# Reshaping a minibinder against a bacterial Rho-GAP domain-containing protein

The binder covers a largely helical surface of a bacterial Rho-GAP domain-containing protein, where nonpolar and charged side chains mingle between an acidic loop and the C-terminal tail. The starting design is a 94-residue minibinder that meets this surface mainly with its first two helices.

Target sequence: MTGEAGAKGLITMSGKQITVTLSESTYKRLTETAHSFAITDEEVISQSMALLLPALESDLPQSEYQDLSKLPLLSDLLLWKVAHSTMDDQRQNALEQLAENQKHRPLTEAEQSELRILMHEAESIMLRKAEASRLLALRGHTVFVPS

Starting binder: MSEKRLDDVVIAVLIRKALRAYRKSRDKESDLRGNDKLKIILKKLMRFFFITPDNMSPEEIKAELVAMFGDEDPELGKILSDYFDSDDDFLLDE

In silico complex, binder last:
Amino acid sequence: MTGEAGAKGLITMSGKQITVTLSESTYKRLTETAHSFAITDEEVISQSMALLLPALESDLPQSEYQDLSKLPLLSDLLLWKVAHSTMDDQRQNALEQLAENQKHRPLTEAEQSELRILMHEAESIMLRKAEASRLLALRGHTVFVPS
Amino acid sequence: MSEKRLDDVVIAVLIRKALRAYRKSRDKESDLRGNDKLKIILKKLMRFFFITPDNMSPEEIKAELVAMFGDEDPELGKILSDYFDSDDDFLLDE
């Protein structure tokens, strides 16, 4: 929601400022990219970070964010392993069975605890798959449809 | 071809937003009060994303996800629709 902040005569900052030191080659790539698209160096940096880093969510545990934040560093091969990861078949079947049983009777305390654990595992796997898929698509791959 | 690649980025973002909406709704519920509806939604999300939907556009995916939530609870469908209309796909909330 901050893309329009940089167009005023007096600089009005809608975001946060930091100072960084870049290697010569990184700086050259930054300035040539900015020139090619007729945008500022700052805009290249801002867009690059927004595209590569996982979204911060106030309700995302720090350990899950840390796991997602490592994904941009992975090779395509490793990202595909994450994007193709699935829940263990037996655990997925247990999740489906418990969810179905709950429609017909109250679950026991042990069943509810197991269901909660399985649901969190499924959620974590889907989150990592979605983020790996996003990164692969950004890198130029077709991800969601076999070609 | 490049259109399909951009679609895949949008689809991945829609999935992330749906998971966020699901998790926020789960965290607001007391232990079992809305859990049956949320478990159905989670199962639909798992099936939907473990079996990649061929030939669906981002708009069709968006509509399907909103329907998944709204069929179980219209309020949840509206929450997801609002998240999909926000500008936080590639940017953090203010």

All structures here are model-generated, and their effects on binding are predicted, not measured. Each variant is built on and compared with the reference, the best design so far. Every swap is in the binder.

## D8E and D54E

Problem: What happens when aspartates in helix 1 and a loop become glutamates?

Solution: The variant comes out behind in the prediction, with no reliable placement on the target. Binder Asp8 had hydrogen-bonded to the backbone of target Val143 and Phe144, while Asp54 only grazed target Pro146. A longer side chain may overshoot that backbone, though neither swap is tested alone.

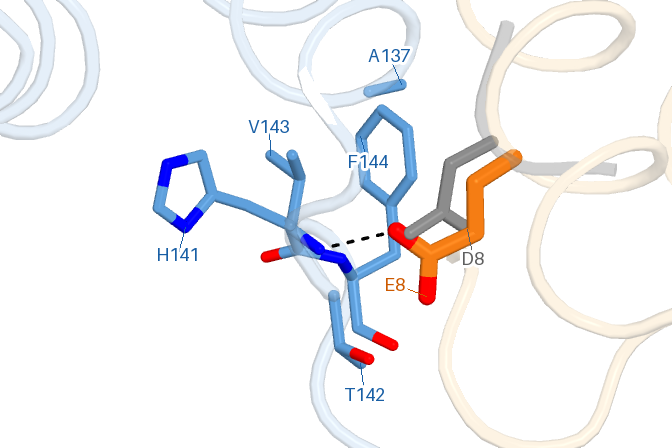
D8E near target Val143 and Phe144, with the old side chain gray, the new one orange and target residues blue. Each close-up shows one of several predicted models, with close polar atoms joined by dashes; a bond that most other predictions lack is treated as absent in the text.

## I11M and A12S

Problem: How do methionine and serine fare side by side in helix 1?

Solution: The pair is predicted to be damaging, and the model cannot settle on a complex. Binder Ile11 and Ala12 both lay against target Phe144, with Ala12 also meeting Ser133 and Arg134. Added flexibility or polarity could disturb this fit.

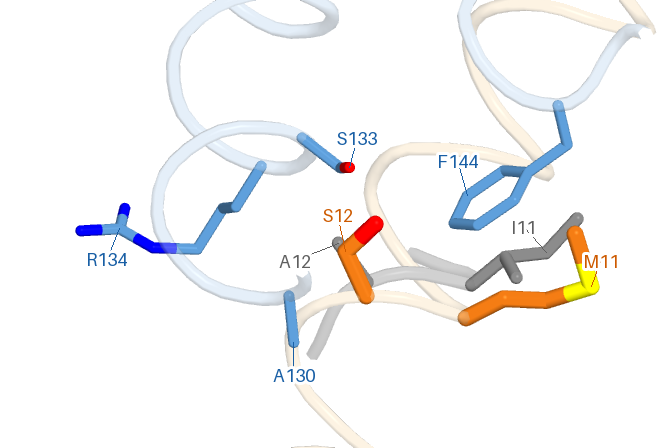
I11M and A12S beside target Ser133, Arg134 and Phe144.

## F49Q

Problem: What does replacing an aromatic ring with an amide do in helix 2?

Solution: F49Q is predicted to be tolerated, with no real change, so the reference stays. Binder Phe49 only brushed target Lys129, whereas Gln49 rests against target Met126 and hydrogen-bonds to its backbone. The ring seems dispensable.

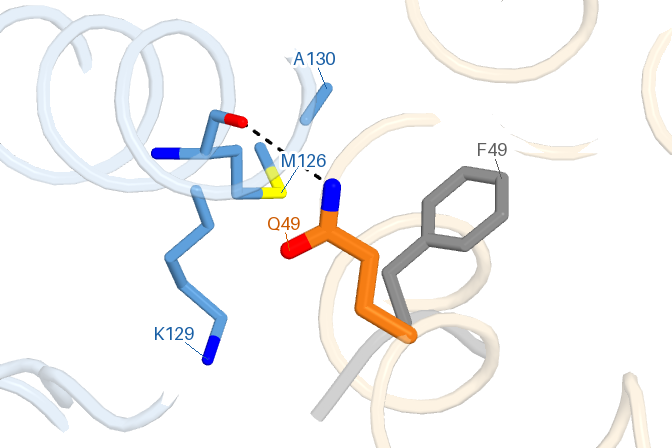
F49Q near target Met126 and Lys129.

## R23H

Problem: Can histidine stand in for arginine late in helix 1?

Solution: R23H is predicted to diminish binding and leaves the docking uncertain. Binder Arg23 had formed a salt bridge with target Glu57 and a hydrogen bond to the backbone of Asp59. Shorter and mostly neutral, histidine probably serves this acidic loop poorly.

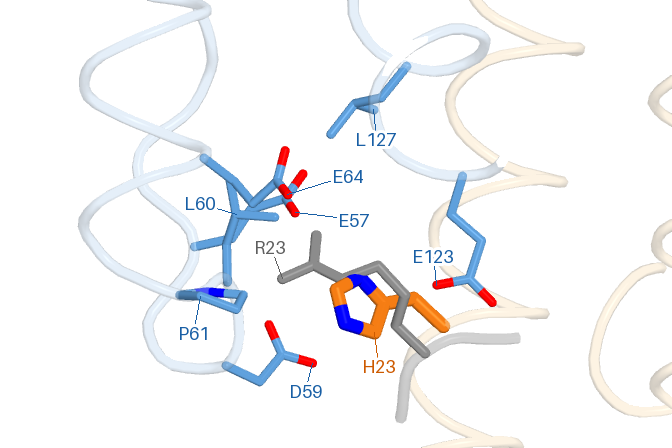
R23H beside target Glu57, Asp59 and Leu60.

## R5H

Problem: Can histidine stand in for arginine early in helix 1?

Solution: R5H brings a large predicted gain and becomes the reference. Binder Arg5 lay against target Gly140 without a salt bridge; His5 keeps that contact and adds Ala137. A more compact, less charged residue may suit this spot, though the extra contact hardly explains so large an effect.

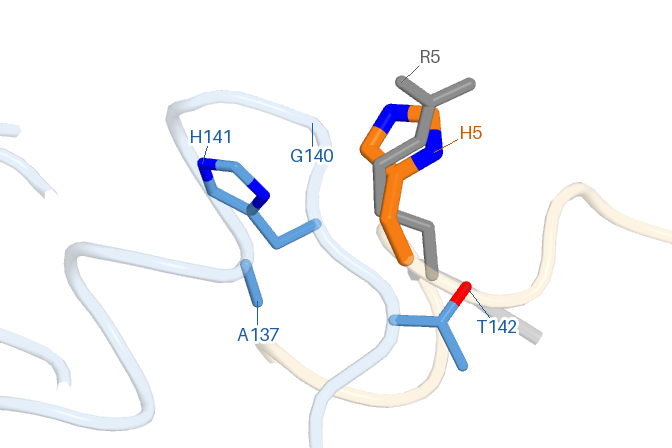
R5H near target Ala137 and Gly140.

## V9L and K43L

Problem: What follows from placing a leucine in each contacting helix?

Solution: The variant comes out ahead in the prediction, and both swaps carry forward. Binder Leu9 retains valine's contacts with target Ala137 and Leu138 and also reaches Arg134. Binder position 43 moves from target Glu96 to Leu95, pairing leucine with leucine. Better nonpolar packing is plausible at either site.

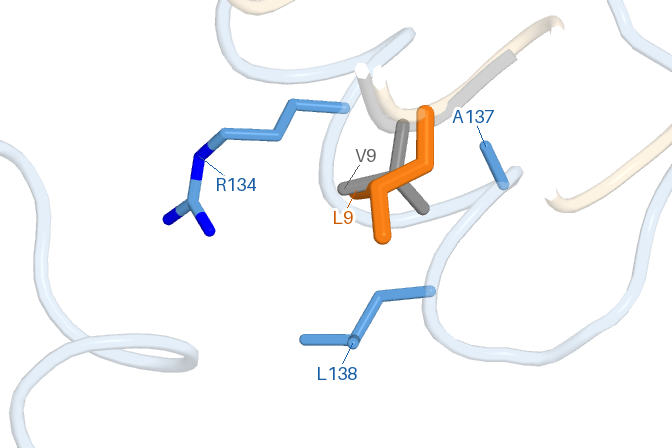
V9L beside target Arg134, Ala137 and Leu138.

## D8E, L9N, R47L and L92M

Problem: How does the design respond to changes across both helices and the binder's tail?

Solution: The predicted loss is large, and no dependable complex emerges. The swaps put several binder contacts at risk: Asp8's hydrogen bonds to the target backbone, Leu9's nonpolar packing, Arg47's salt bridge with target Glu96, and Leu92's contact with target Leu56 and Glu57. D8E has now accompanied two losses, which is suggestive but does not isolate it.

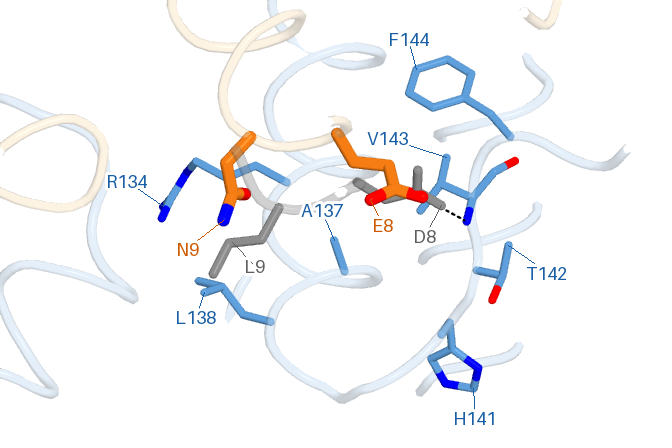
D8E and L9N near target Ala137, Leu138, Val143 and Phe144.

## P53A

Problem: What if a proline in the loop after helix 2 becomes alanine?

Solution: By the model, this variant is far less likely to bind. Binder Pro53 sat against target Phe144, which Ala53 scarcely reaches. Farther away, binder Arg23 loses its salt bridges with target Glu57 and Asp59. Proline may both cover the aromatic ring and hold the loop in a useful shape.

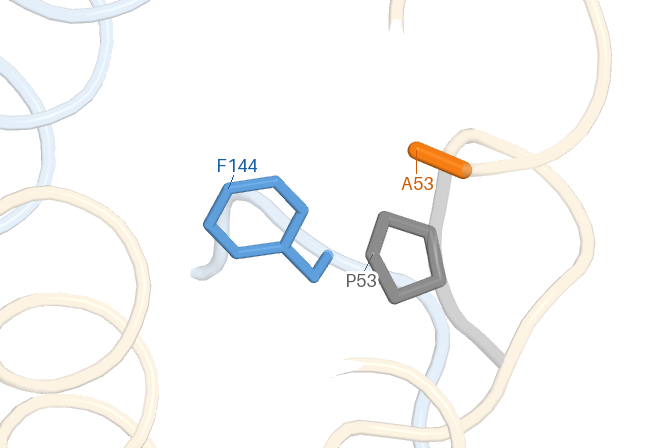
P53A beside target Phe144.

## R20D, Y22Q, R23K and K39H

Problem: What comes of changing late helix 1 together with helix 2?

Solution: The variant falls far behind in the prediction, without a trustworthy binding arrangement. Binder Arg20 and Arg23 had formed salt bridges with the acidic loop, Tyr22 had met target Glu123, and Lys39 had met target Gln102, Leu115 and Met119. Asp20 could repel target Asp59, but any of the swaps may contribute.

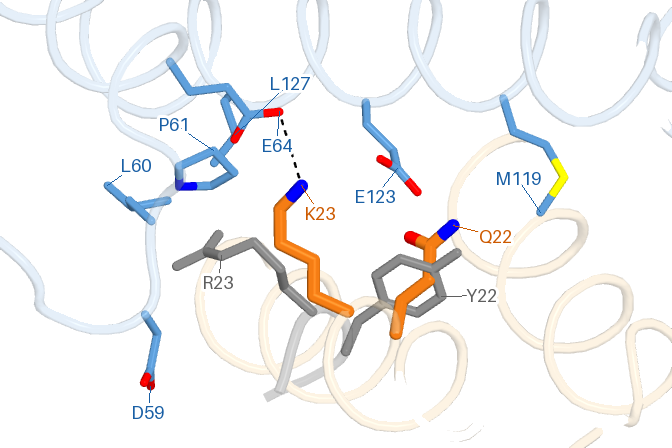
R23K and Y22Q near target Asp59, Leu60 and Glu123.

## Y22N

Problem: How does asparagine do in place of this helix 1 tyrosine?

Solution: Y22N is predicted to be severely damaging, and the model no longer places the binder with confidence. Binder Tyr22 had rested against target Glu123. A small amide probably cannot replace the ring's broad surface, and asparagine also tends to weaken helices.

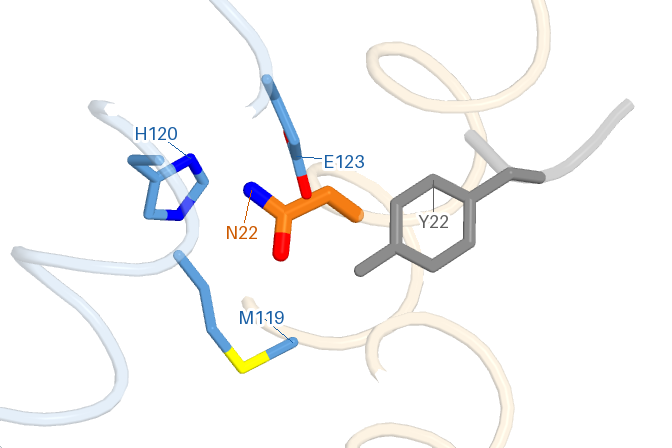
Y22N near target Met119, His120 and Glu123, with the variant laid onto the earlier design's pose.

## R16L, Y22I, L32I and L92W

Problem: What is the effect of these nonpolar substitutions in helix 1 and the loops?

Solution: Together they give a large predicted loss and an unresolved docking. Leucine cannot reproduce binder Arg16's salt bridges with target Glu57 and Glu131. Tyr22 again loses its ring, and Trp92 adds bulk where leucine met target Leu56 and Glu57. Binder Leu32 had no lasting target contact. No single culprit can be established.

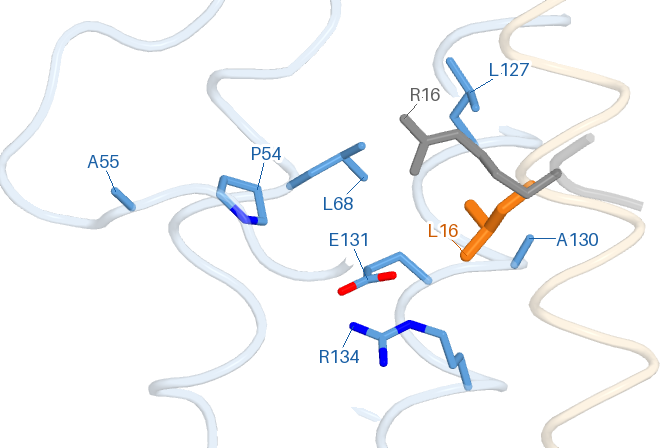
R16L near target Leu127, Glu131 and Arg134.

## H5Q, K39T, M46Q and F49S

Problem: How do neutral polar residues fare at these sites in the two helices?

Solution: The set is predicted to boost binding and becomes the reference. Binder Gln5 gives up histidine's contact with target His141 but hydrogen-bonds to the backbone of Gly140. Thr39 trades target Leu115 for Ala99 and hydrogen-bonds to Gln102. Gln46 stays against target Met126 and hydrogen-bonds to Gln92, losing Leu95 and Glu96. Ser49 sheds most of phenylalanine's packing. The new hydrogen bonds may outweigh the lost contacts, but the credit belongs to the group.

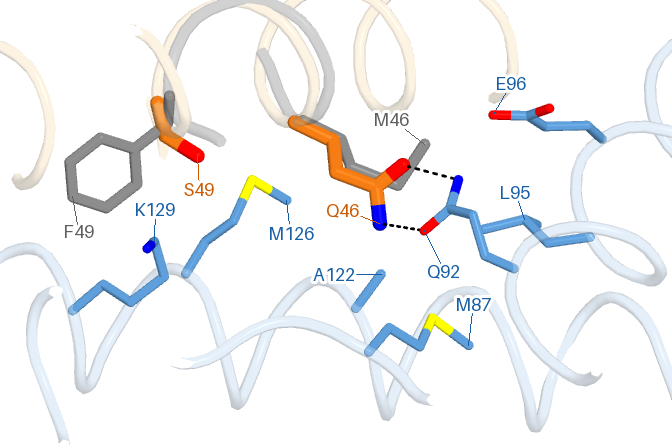
M46Q and F49S near target Gln92, Met126 and Lys129.

## L91I

Problem: Does moving a side-chain branch in the binder's tail matter?

Solution: The prediction is essentially level, and the swap is not kept. Binder Leu91 had no persistent partner, and Ile91 only skims target Ala50, consistent with a peripheral position.

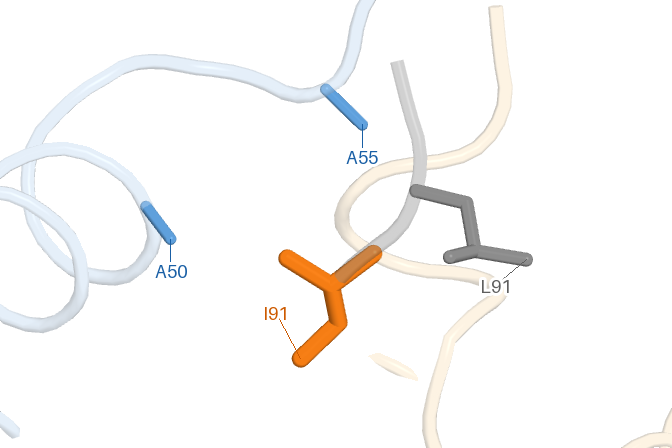
L91I near target Ala50 and Ala55, with the old binder laid onto the new pose.

## R26K and N55G

Problem: What happens with lysine late in helix 1 and glycine in a loop?

Solution: This variant is less likely to bind, by the model. Binder Lys26 preserves arginine's salt bridge with target Glu123, and position 55 has no regular target contact before or after. These contacts do not explain the loss. Elsewhere, binder Arg16 and Asp27 approach like charges on target Arg134 and Asp59, respectively, which may contribute.

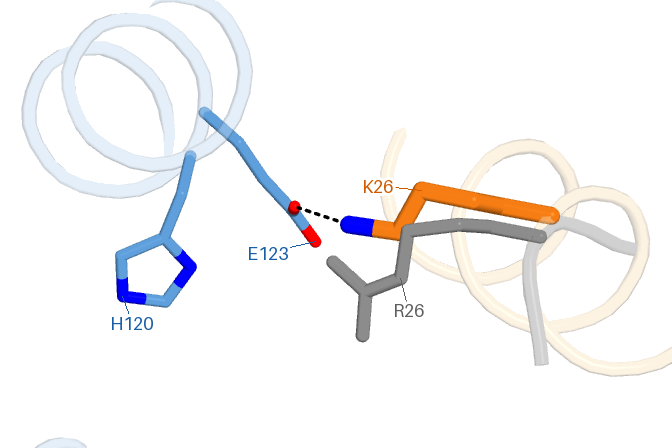
R26K beside target His120 and Glu123.

## I40Q and N55G

Problem: What happens when the same glycine accompanies a glutamine in helix 2?

Solution: The pair is predicted to be tolerated without benefit, so the reference stands. Binder Gln40 leans on target Lys103, which isoleucine hardly reached, while Gly55 again has no stable partner. This points toward R26K as the previous variant's problem, unless Gln40 masks a cost of glycine.

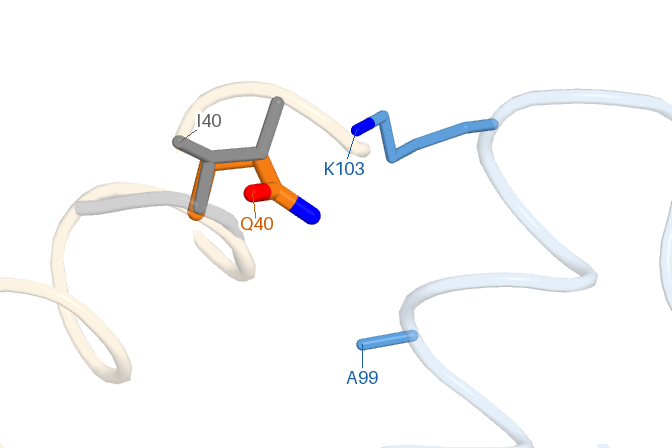
I40Q near target Ala99 and Lys103.

## The final design

The best design carries R5Q, V9L, K39T, K43L, M46Q and F49S relative to the start. It comes out far ahead of the start in the prediction, with a confidently modelled interface.

Final binder: MSEKQLDDLVIAVLIRKALRAYRKSRDKESDLRGNDKLTIILLKLQRFSFITPDNMSPEEIKAELVAMFGDEDPELGKILSDYFDSDDDFLLDE

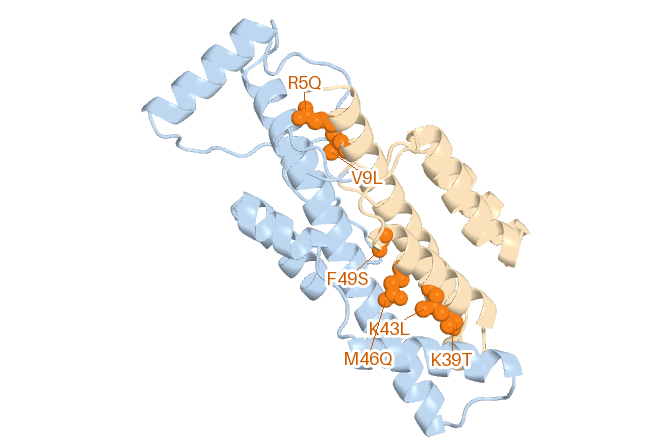
The final complex, with the target pale blue, the binder pale orange and side chains that differ from the start as orange spheres.

## What this target wants

Near the target's tail, the predictions favor histidine or glutamine over arginine at binder position 5, and nonpolar cover for target Phe144 from binder Ile11, Ala12, Ile15 and Pro53. They also favor keeping binder Asp8 against the target backbone and Leu9 beside target Ala137, though that evidence comes from combined swaps.

Across the acidic patch of target Glu57, Asp59, Glu123 and Glu131, the favored designs keep arginines at binder positions 16, 20, 23 and 26, with Tyr22 alongside. On helix 2, they combine binder Leu42 and Leu43 for packing with Thr39 and Gln46 for hydrogen bonds to target Gln102 and Gln92. Binder positions 49 and 91 appear more forgiving.

The predictions argue most directly against Y22N, P53A and R23H, and suggest caution with any swap that removes positive charge facing the acidic patch.